# A helical minibinder on an M15 family peptidase

The surface covered by this binder lay near the N-terminus of an M15 family peptidase from Cytophagales, whose sequence here may represent a single domain. It consisted mainly of a loop and the helical stretch after it, where aliphatic side chains sat among charged and polar ones. The 75-residue minibinder met this surface chiefly with its first helix.

Target sequence: MPSSRNIADAVVTLQRAWLFLKQEYNSRYPSDPVVMLTEVHRPAEVQRAYYAQGRQKLSIVNRLRQGAGLSVISEAENRRKVTFKQPGTSKHEKMPSQAFDIAFRNPDGTLNWDEKYFDRAARIIRERFPNVTWGADWDRDGRSDDEKFVDRPHFEV

Starting binder sequence: MTPIERSDAMDESNDLHAMLFIKLEDKGISLKEIRKLLKPFKDEQIKIKRLNNGGDFKQVEIRVIKVNAKMKQLL

Predicted structure:
């Protein structure tokens, strides 16, 4: 079963944080790409498939992905790790979810990965929800940790 | 409805559900009663997602417009 993009599957603190972010981002940056949720609850089978990416051969990864309801990936895509979290340890796996991820969509439907949009979103959330952790500031000191996995789309409690 | 518009309407349904949940919680209604009150909306959203996965995009459009309008009336 694939991941949920439904904010109602998250803990109430994250529901409030997302609704605040969406309203404030649209108000403050109306010319920016549209902020959207990409993932809220992640089933354990999806986490297992993601963890296998970049760690196991493509045939195994694609069997795990198809069993989780995901599309197959290429050899090139399987050269990259997409998560450091072992199955069972991601905050996305909780129900209700203790995490959500965002992205930004251009008017033509393509995703815009410029880090400045994520930085703006993180600042907005921190103003009202200082107990929400951003994946580019895991210790919440306002600085990225250069030696850790940086996950700018990611927010958790 | 384009694929982008359909996706956005389904995302709006999720946001509307969360807004209703929060409004009811702020009024002091118990979590058990909130889940009961919102269950018809949750059930419809599940059906819409199943229809979308099955490619019945006309039914998705009809149902998502109706359920969003109902939730907006309650906000």
């Amino acid at each position: 079963m694939p991941s949920s993009r439904n904010i109602a599957d998250a803990v109430v603190t994250l529901q409030r944080a997302w609704l605040f972010l969406k309203q404030e981002y649209n108000s403050r940056y109306p010319s920016d790409p549209v902020v959207m949720l990409t993932e809220v609850h992640r089933p354990a089978e999806v986490q297992r498939a993601y963890y296998a990416q970049g760690r196991q051969k493509l045939s195994i990864v694609n069997r795990l992905r198809q069993g989780a309801g995901l599309s197959v990936i290429s050899e090139a895509e399987n050269r990259r790790k997409v998560t450091f979290k072992q199955p069972g340890t991601s905050k996305h796996e909780k129900m209700p979810s203790q995490a959500f991820d965002i992205a930004f969509r251009n008017p033509d439907g393509t995703l815009n990965w410029d880090e400045k949009y994520f930085d703006r979103a993180a600042r907005i959330i921190r103003e009202r929800f200082p107990n929400v952790t951003w994946g580019a500031d895991w210790d919440r000191d306002g600085r990225s940790d250069d030696e850790k996995f940086v996950d700018r789309p990611h927010f958790e409690v | 409805m384009t694929p982008i518009e359909r996706s956005d309407a389904m995302d709006e349904s999720n946001d509307l559900h969360a807004m209703l949940f929060i409004k009811l919680e702020d009024k002091g209604i118990s979590l058990k009663e909130i889940r009961k009150l919102l269950k018809p909306f949750k059930d419809e959203q599940i059906k819409i997602k199943r229809l979308n996965n099955g490619g019945d995009f006309k039914q998705v459009e009809i149902r998502v417009i109706k359920v969003n309008a109902k939730m907006k009336q309650l906000l």

All structures and outcomes were computed, and none was confirmed by experiment. In each round, substitutions were made in the best binder so far, the incumbent, and the variant was compared with it.

## Round 1: Ser7 to Asp

Changing Ser7 to Asp in the binder's first helix left predicted affinity about the same. Serine had grazed the target's Arg5, but aspartate, despite its complementary charge, found no lasting partner. The starting design remained the incumbent.

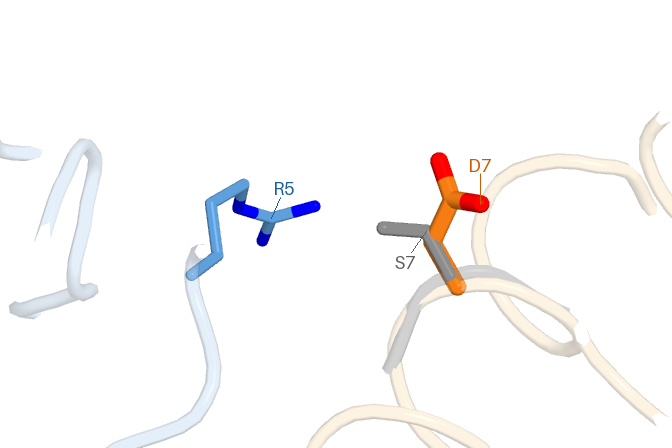
Ser7 to Asp near target Arg5, with the old side chain gray, the new one orange and target residues blue. Here and below, any dashes link polar atoms that lie close in one sampled model; a bond that most other predictions lack is treated as absent in the text.

## Round 2: Ser7 to Leu

With Ser7 to Leu, predicted affinity was higher, and the variant became the incumbent. Leucine lightly touched the target's Met36 and Arg105 as well as Arg5. A larger nonpolar side chain may have covered a little more surface, and leucine also favors helices more than serine does.

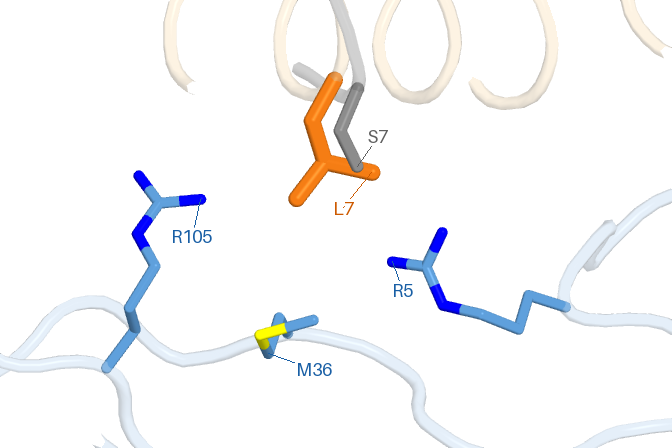
Ser7 to Leu with target Arg5, Met36 and Arg105.

## Round 3: Asp15 to Asn

Asp15 to Asn was predicted to impair binding severely and was discarded. This first-helix aspartate had formed a salt bridge with the target's Lys22, hydrogen-bonded to its Trp18 and rested against its Leu19. The variant could not be placed reliably. Since asparagine is nearly the same size, the missing negative charge was the likely cause.

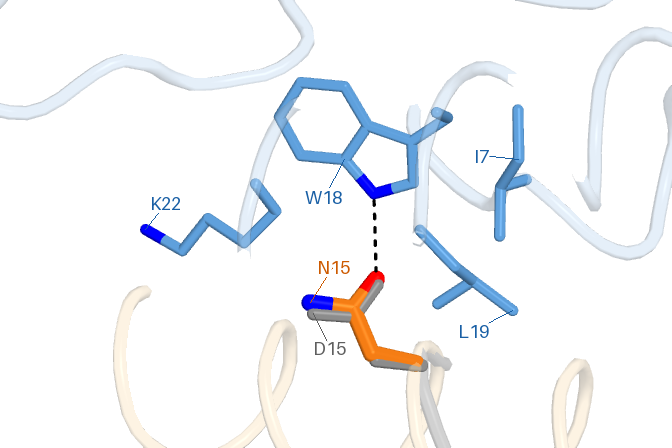
Asp15 to Asn with target Ile7, Trp18, Leu19 and Lys22.

## Round 4: Phe21 to His

Computed binding went up with Phe21 to His, which was carried forward. Both rings lay against the target's Val12 from the first helix, so the contacts did not explain the gain. A smaller, more polar ring may have suited these partly polar surroundings.

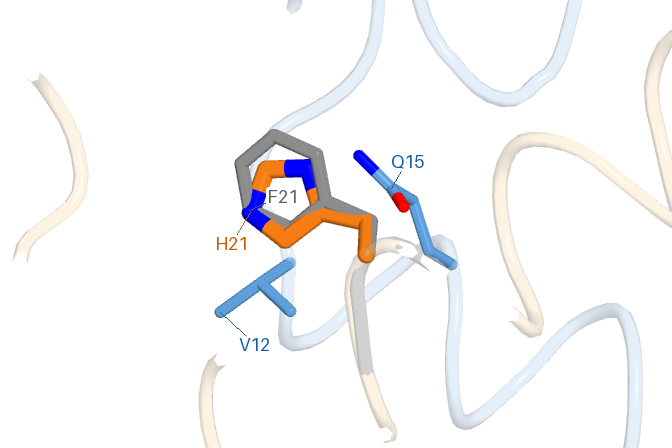
Phe21 to His with target Val12 and Gln15.

## Round 5: Asn53 to Lys

Asn53 to Lys made no appreciable difference to predicted binding and was not kept. Neither side chain at this second-helix position engaged the target consistently, so the added charge apparently had nothing to act on.

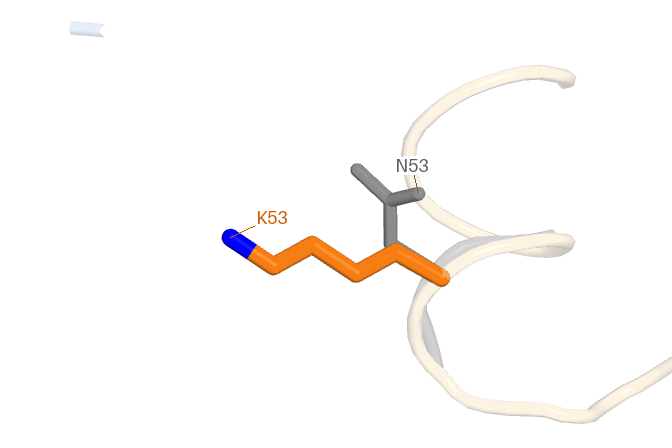
Asn53 to Lys, with no target residue near enough to be drawn.

## Round 6: Asn14 to Phe

The variant carrying Asn14 to Phe was predicted to bind far more weakly and was dropped. From the first helix, asparagine had hydrogen-bonded to and nestled against Asn6 in the target's loop. Phenylalanine cannot make that bond and may have been too bulky or nonpolar for the site. No dependable binding arrangement emerged.

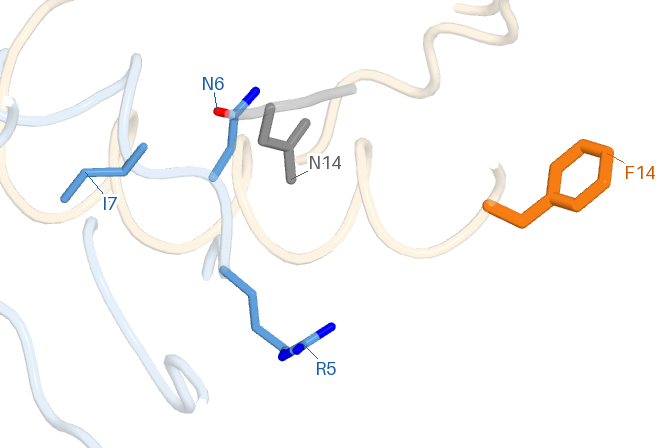
Asn14 to Phe, overlaid on the earlier design's pose, with target Arg5, Asn6 and Ile7.

## Round 7: Asn14 to Tyr and Glu25 to Tyr

Together, Asn14 to Tyr and Glu25 to Tyr sent computed binding sharply down, and neither was retained. Asparagine had paired with the target's Asn6, while glutamate, farther along the first helix, had leaned on target Val12 and formed a salt bridge with target Arg16. The variant's placement was uncertain. Round 6 made the large ring at position 14 a plausible cause, but the two effects could not be separated.

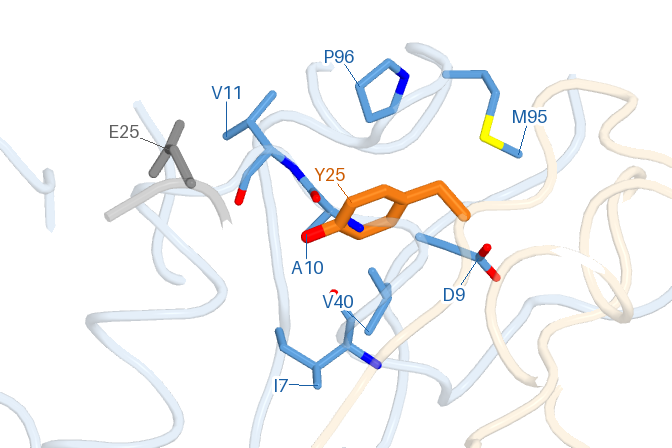
Glu25 to Tyr, overlaid on the earlier design's pose, with target residues including Asp9, Val11, Met95 and Pro96.

## Round 8: Asp26 to Glu

Predicted affinity held roughly level with Asp26 to Glu, and the incumbent stood. Both acids formed a salt bridge from the first helix to the target's Arg16, which seemed to accommodate either length.

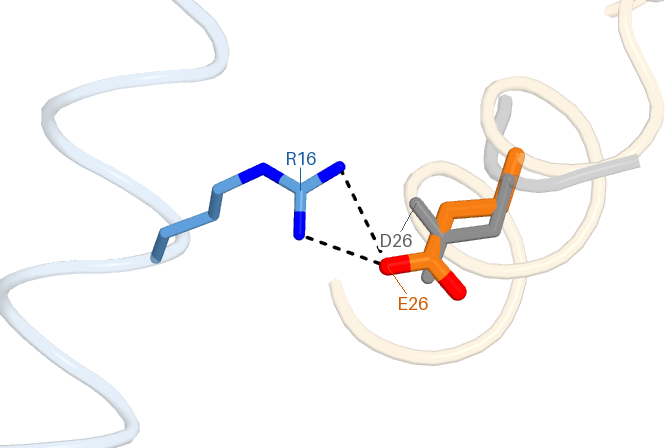
Asp26 to Glu with target Arg16.

## Round 9: Met19 to Tyr

Met19 to Tyr was predicted to bind much worse and was set aside. The first-helix methionine had made a hydrophobic contact with the target's Leu19, whereas the variant had no trustworthy modelled position. A rigid, hydroxyl-bearing ring probably could not adapt to the leucine as a flexible chain had.

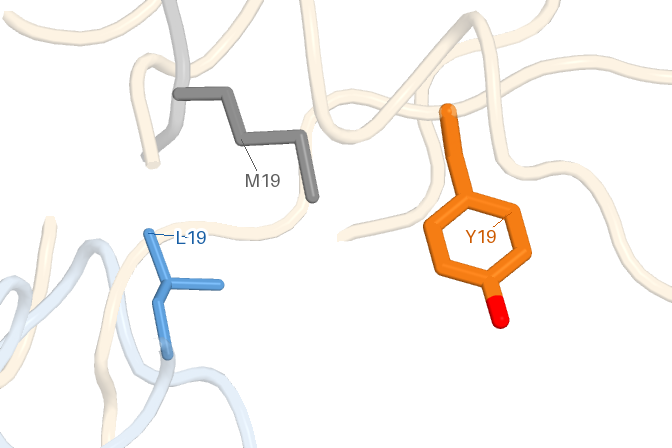
Met19 to Tyr, overlaid on the earlier design's pose, with target Leu19.

## Round 10: Ala18 to Tyr

After Ala18 to Tyr, predicted affinity was far lower, so alanine stayed. Its methyl group had sat against the target's Gln15, in the middle of the first helix's binding face. The variant did not dock convincingly, which suggested too little room for a ring.

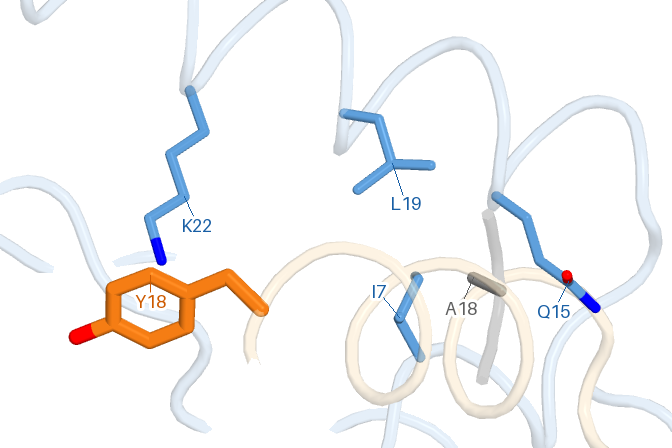
Ala18 to Tyr, overlaid on the earlier design's pose, with target Ile7, Gln15, Leu19 and Lys22.

## Round 11: Glu25 to His and Leu31 to Asp

The combination of Glu25 to His and Leu31 to Asp was predicted to improve binding and became the incumbent. Histidine kept glutamate's contact with the target's Val12 and replaced the salt bridge to its Arg16 with a hydrogen bond. In the second helix, aspartate brushed target Val12 and Pro96, where leucine had made no regular contact.

Elsewhere, the binder's His21 now lay against and hydrogen-bonded to target Gln15, and the binder's Arg35 bonded to the backbone of target Ala8. The interface may have settled more closely, but neither substitution could be credited alone.

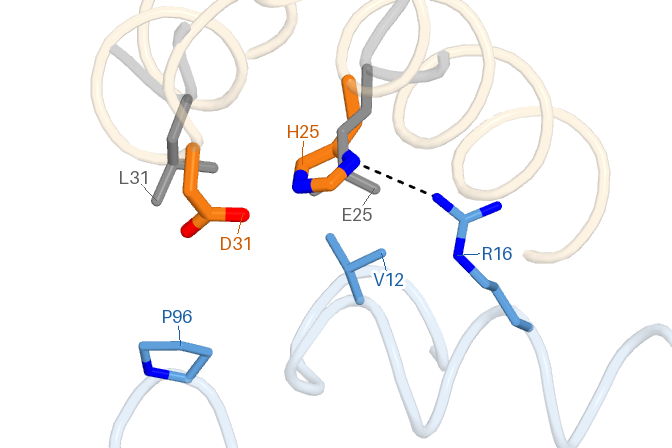
Glu25 to His and Leu31 to Asp with target Val12, Arg16 and Pro96.

## Round 12: Asp26 to Thr

Computed binding fell steeply with Asp26 to Thr, and the substitution was rejected. Threonine could not reproduce the salt bridge to the target's Arg16, and no reliable complex was modelled. Given the tolerance for glutamate, charge seemed the main requirement, although threonine's branching might also have disturbed the helix.

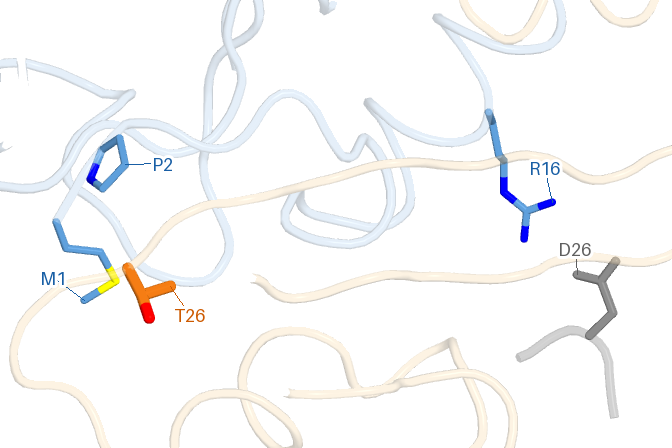
Asp26 to Thr, overlaid on the earlier design's pose, with target Met1, Pro2 and Arg16.

## Round 13: Ala18 to Glu

Ala18 to Glu was predicted to impair binding greatly and was not adopted. Alanine's fit against the target's Gln15 gave way to an ill-defined docking. Glutamate can hydrogen-bond to glutamine, but its length and charge were probably hard to bury here.

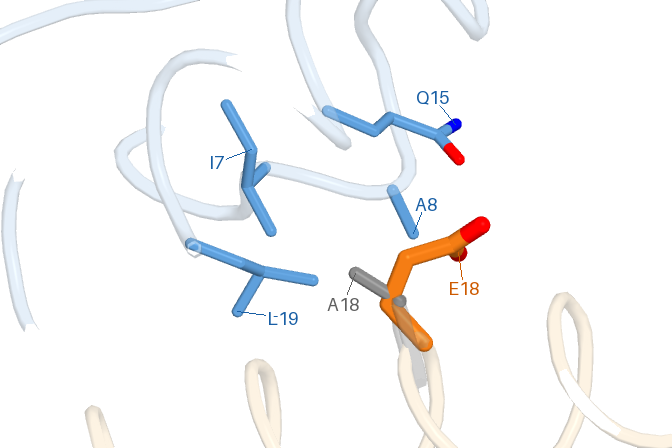
Ala18 to Glu with target Ile7, Ala8, Gln15 and Leu19.

## Round 14: His21 to Met

His21 to Met left computed binding essentially unchanged, and histidine was retained. Methionine lay against the target's Ala8 and Gln15 but gave up the hydrogen bond to the latter, and the binder's His25 lost its bond to target Arg16. Added nonpolar contact may have offset these losses.

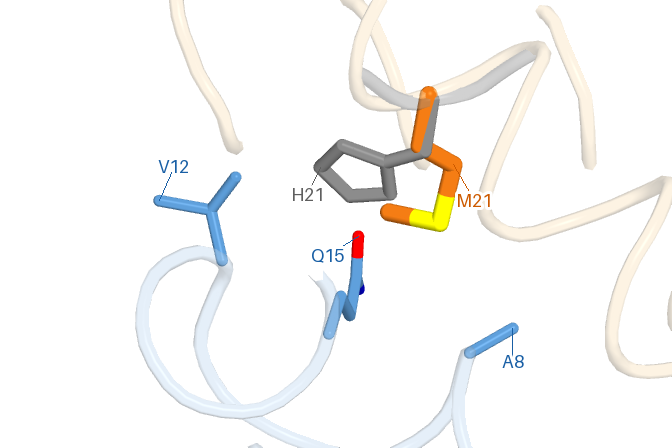
His21 to Met with target Ala8, Val12 and Gln15.

## Round 15: Ala18 to Lys

With Ala18 to Lys, the binder was predicted to bind far more weakly, and the incumbent stood. No credible arrangement replaced the alanine contact with target Gln15. Aromatic, acidic and basic replacements had now fared alike, pointing to size as the shared problem.

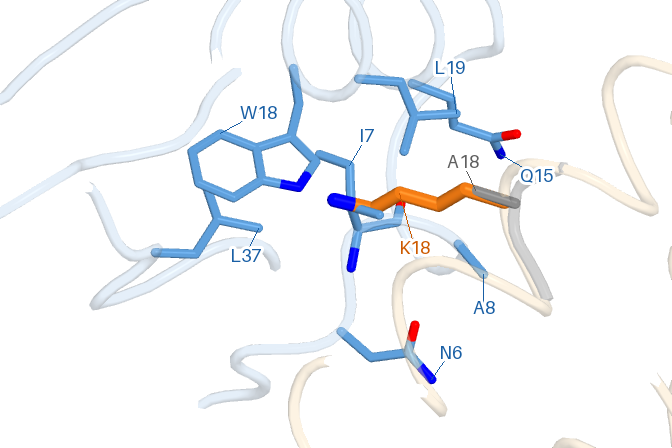
Ala18 to Lys, overlaid on the earlier design's pose, with target residues including Ile7, Gln15, Trp18 and Leu19.

## Round 16: Arg35 to Glu

Predicted affinity scarcely moved with Arg35 to Glu, which was not kept. From the second helix, arginine had hydrogen-bonded to the backbone of the target's Ala8 and Ala10 and rested on its Pro96. Glutamate held none of these contacts, and the binder's His21 also lost hold of target Gln15, while its His25 lost the bond to target Arg16. The contacts did not explain why so much loss mattered so little.

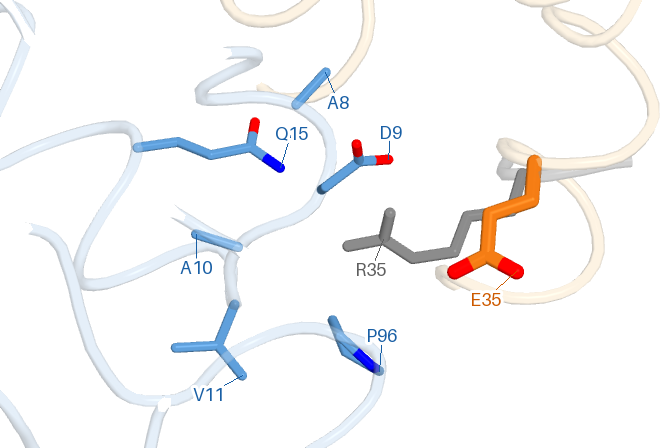
Arg35 to Glu with target residues including Ala8, Ala10, Gln15 and Pro96.

## Round 17: Asn14 to His

Asn14 to His was predicted to bind about as well as the incumbent, which stayed in place. Histidine still sat against the target's Asn6, without the hydrogen bond. That bond therefore appeared dispensable, and phenylalanine's difficulty more likely lay in its bulk or lack of polarity.

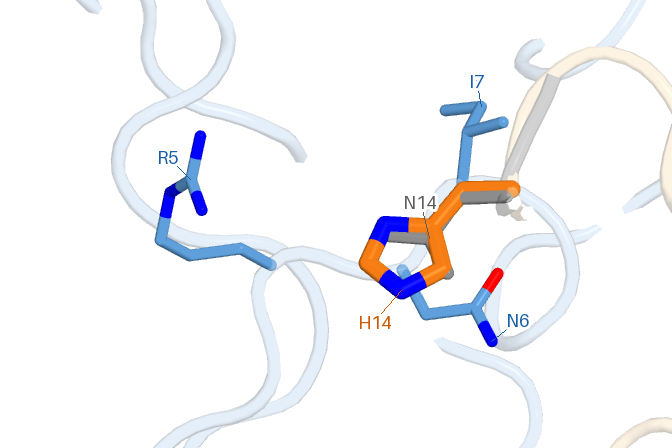
Asn14 to His with target Arg5, Asn6 and Ile7.

## Round 18: Lys42 to Asn and Lys49 to Glu

Lys42 to Asn with Lys49 to Glu, both in the second helix, had little effect on computed binding, and neither was kept. Position 42 exchanged a salt bridge to the target's Asp9 for glancing contact with that residue and target Asn6. Position 49 lost its hydrogen bond to the backbone of target Ser3, and the binder's His21 lost its bond to target Gln15. Such interactions may have been worth little in competition with water.

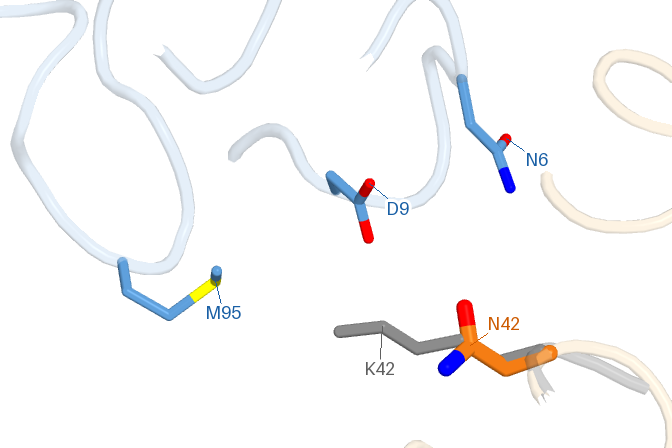
Lys42 to Asn with target Asn6, Asp9 and Met95.

## The resulting design

The best design was the incumbent from round 11, carrying Ser7 to Leu, Phe21 to His, Glu25 to His and Leu31 to Asp. It was predicted to bind much more tightly than the starting design, with a confidently modelled interface.

Final binder sequence: MTPIERLDAMDESNDLHAMLHIKLHDKGISDKEIRKLLKPFKDEQIKIKRLNNGGDFKQVEIRVIKVNAKMKQLL

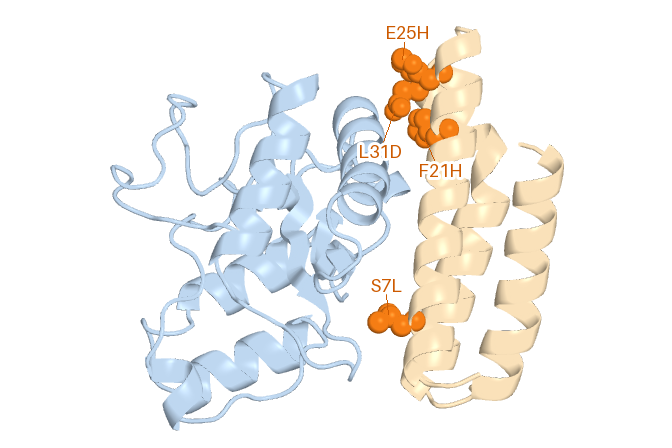
The whole final complex, with the target pale blue, the binder pale orange and side chains that differ from the start as orange spheres.

## What the predictions favored

The binder's first helix carried the interface. The predictions favored acids at binder positions 15 and 26, facing the target's Lys22 and Arg16, with either aspartate or glutamate serving at 26. Between them, they favored a small alanine at 18 against target Gln15 and a flexible methionine at 19 against target Leu19. Position 14, beside target Asn6, accepted a compact polar side chain, asparagine or histidine. The binder's Asp8 and Asp11, paired with target Arg105 and Arg5, and its Ile22, against target Gln15 and Arg16, were never varied.

Predicted gains came around this core, from leucine at binder position 7, histidine at 21 (later matched by methionine), and histidine at 25 together with aspartate at 31. The second helix's contacts from positions 35, 42 and 49 appeared more expendable. The changes to avoid, by these predictions, were removing the charge at 15 or 26, placing long or bulky side chains at 18, and introducing large aromatic rings at 14 or 19.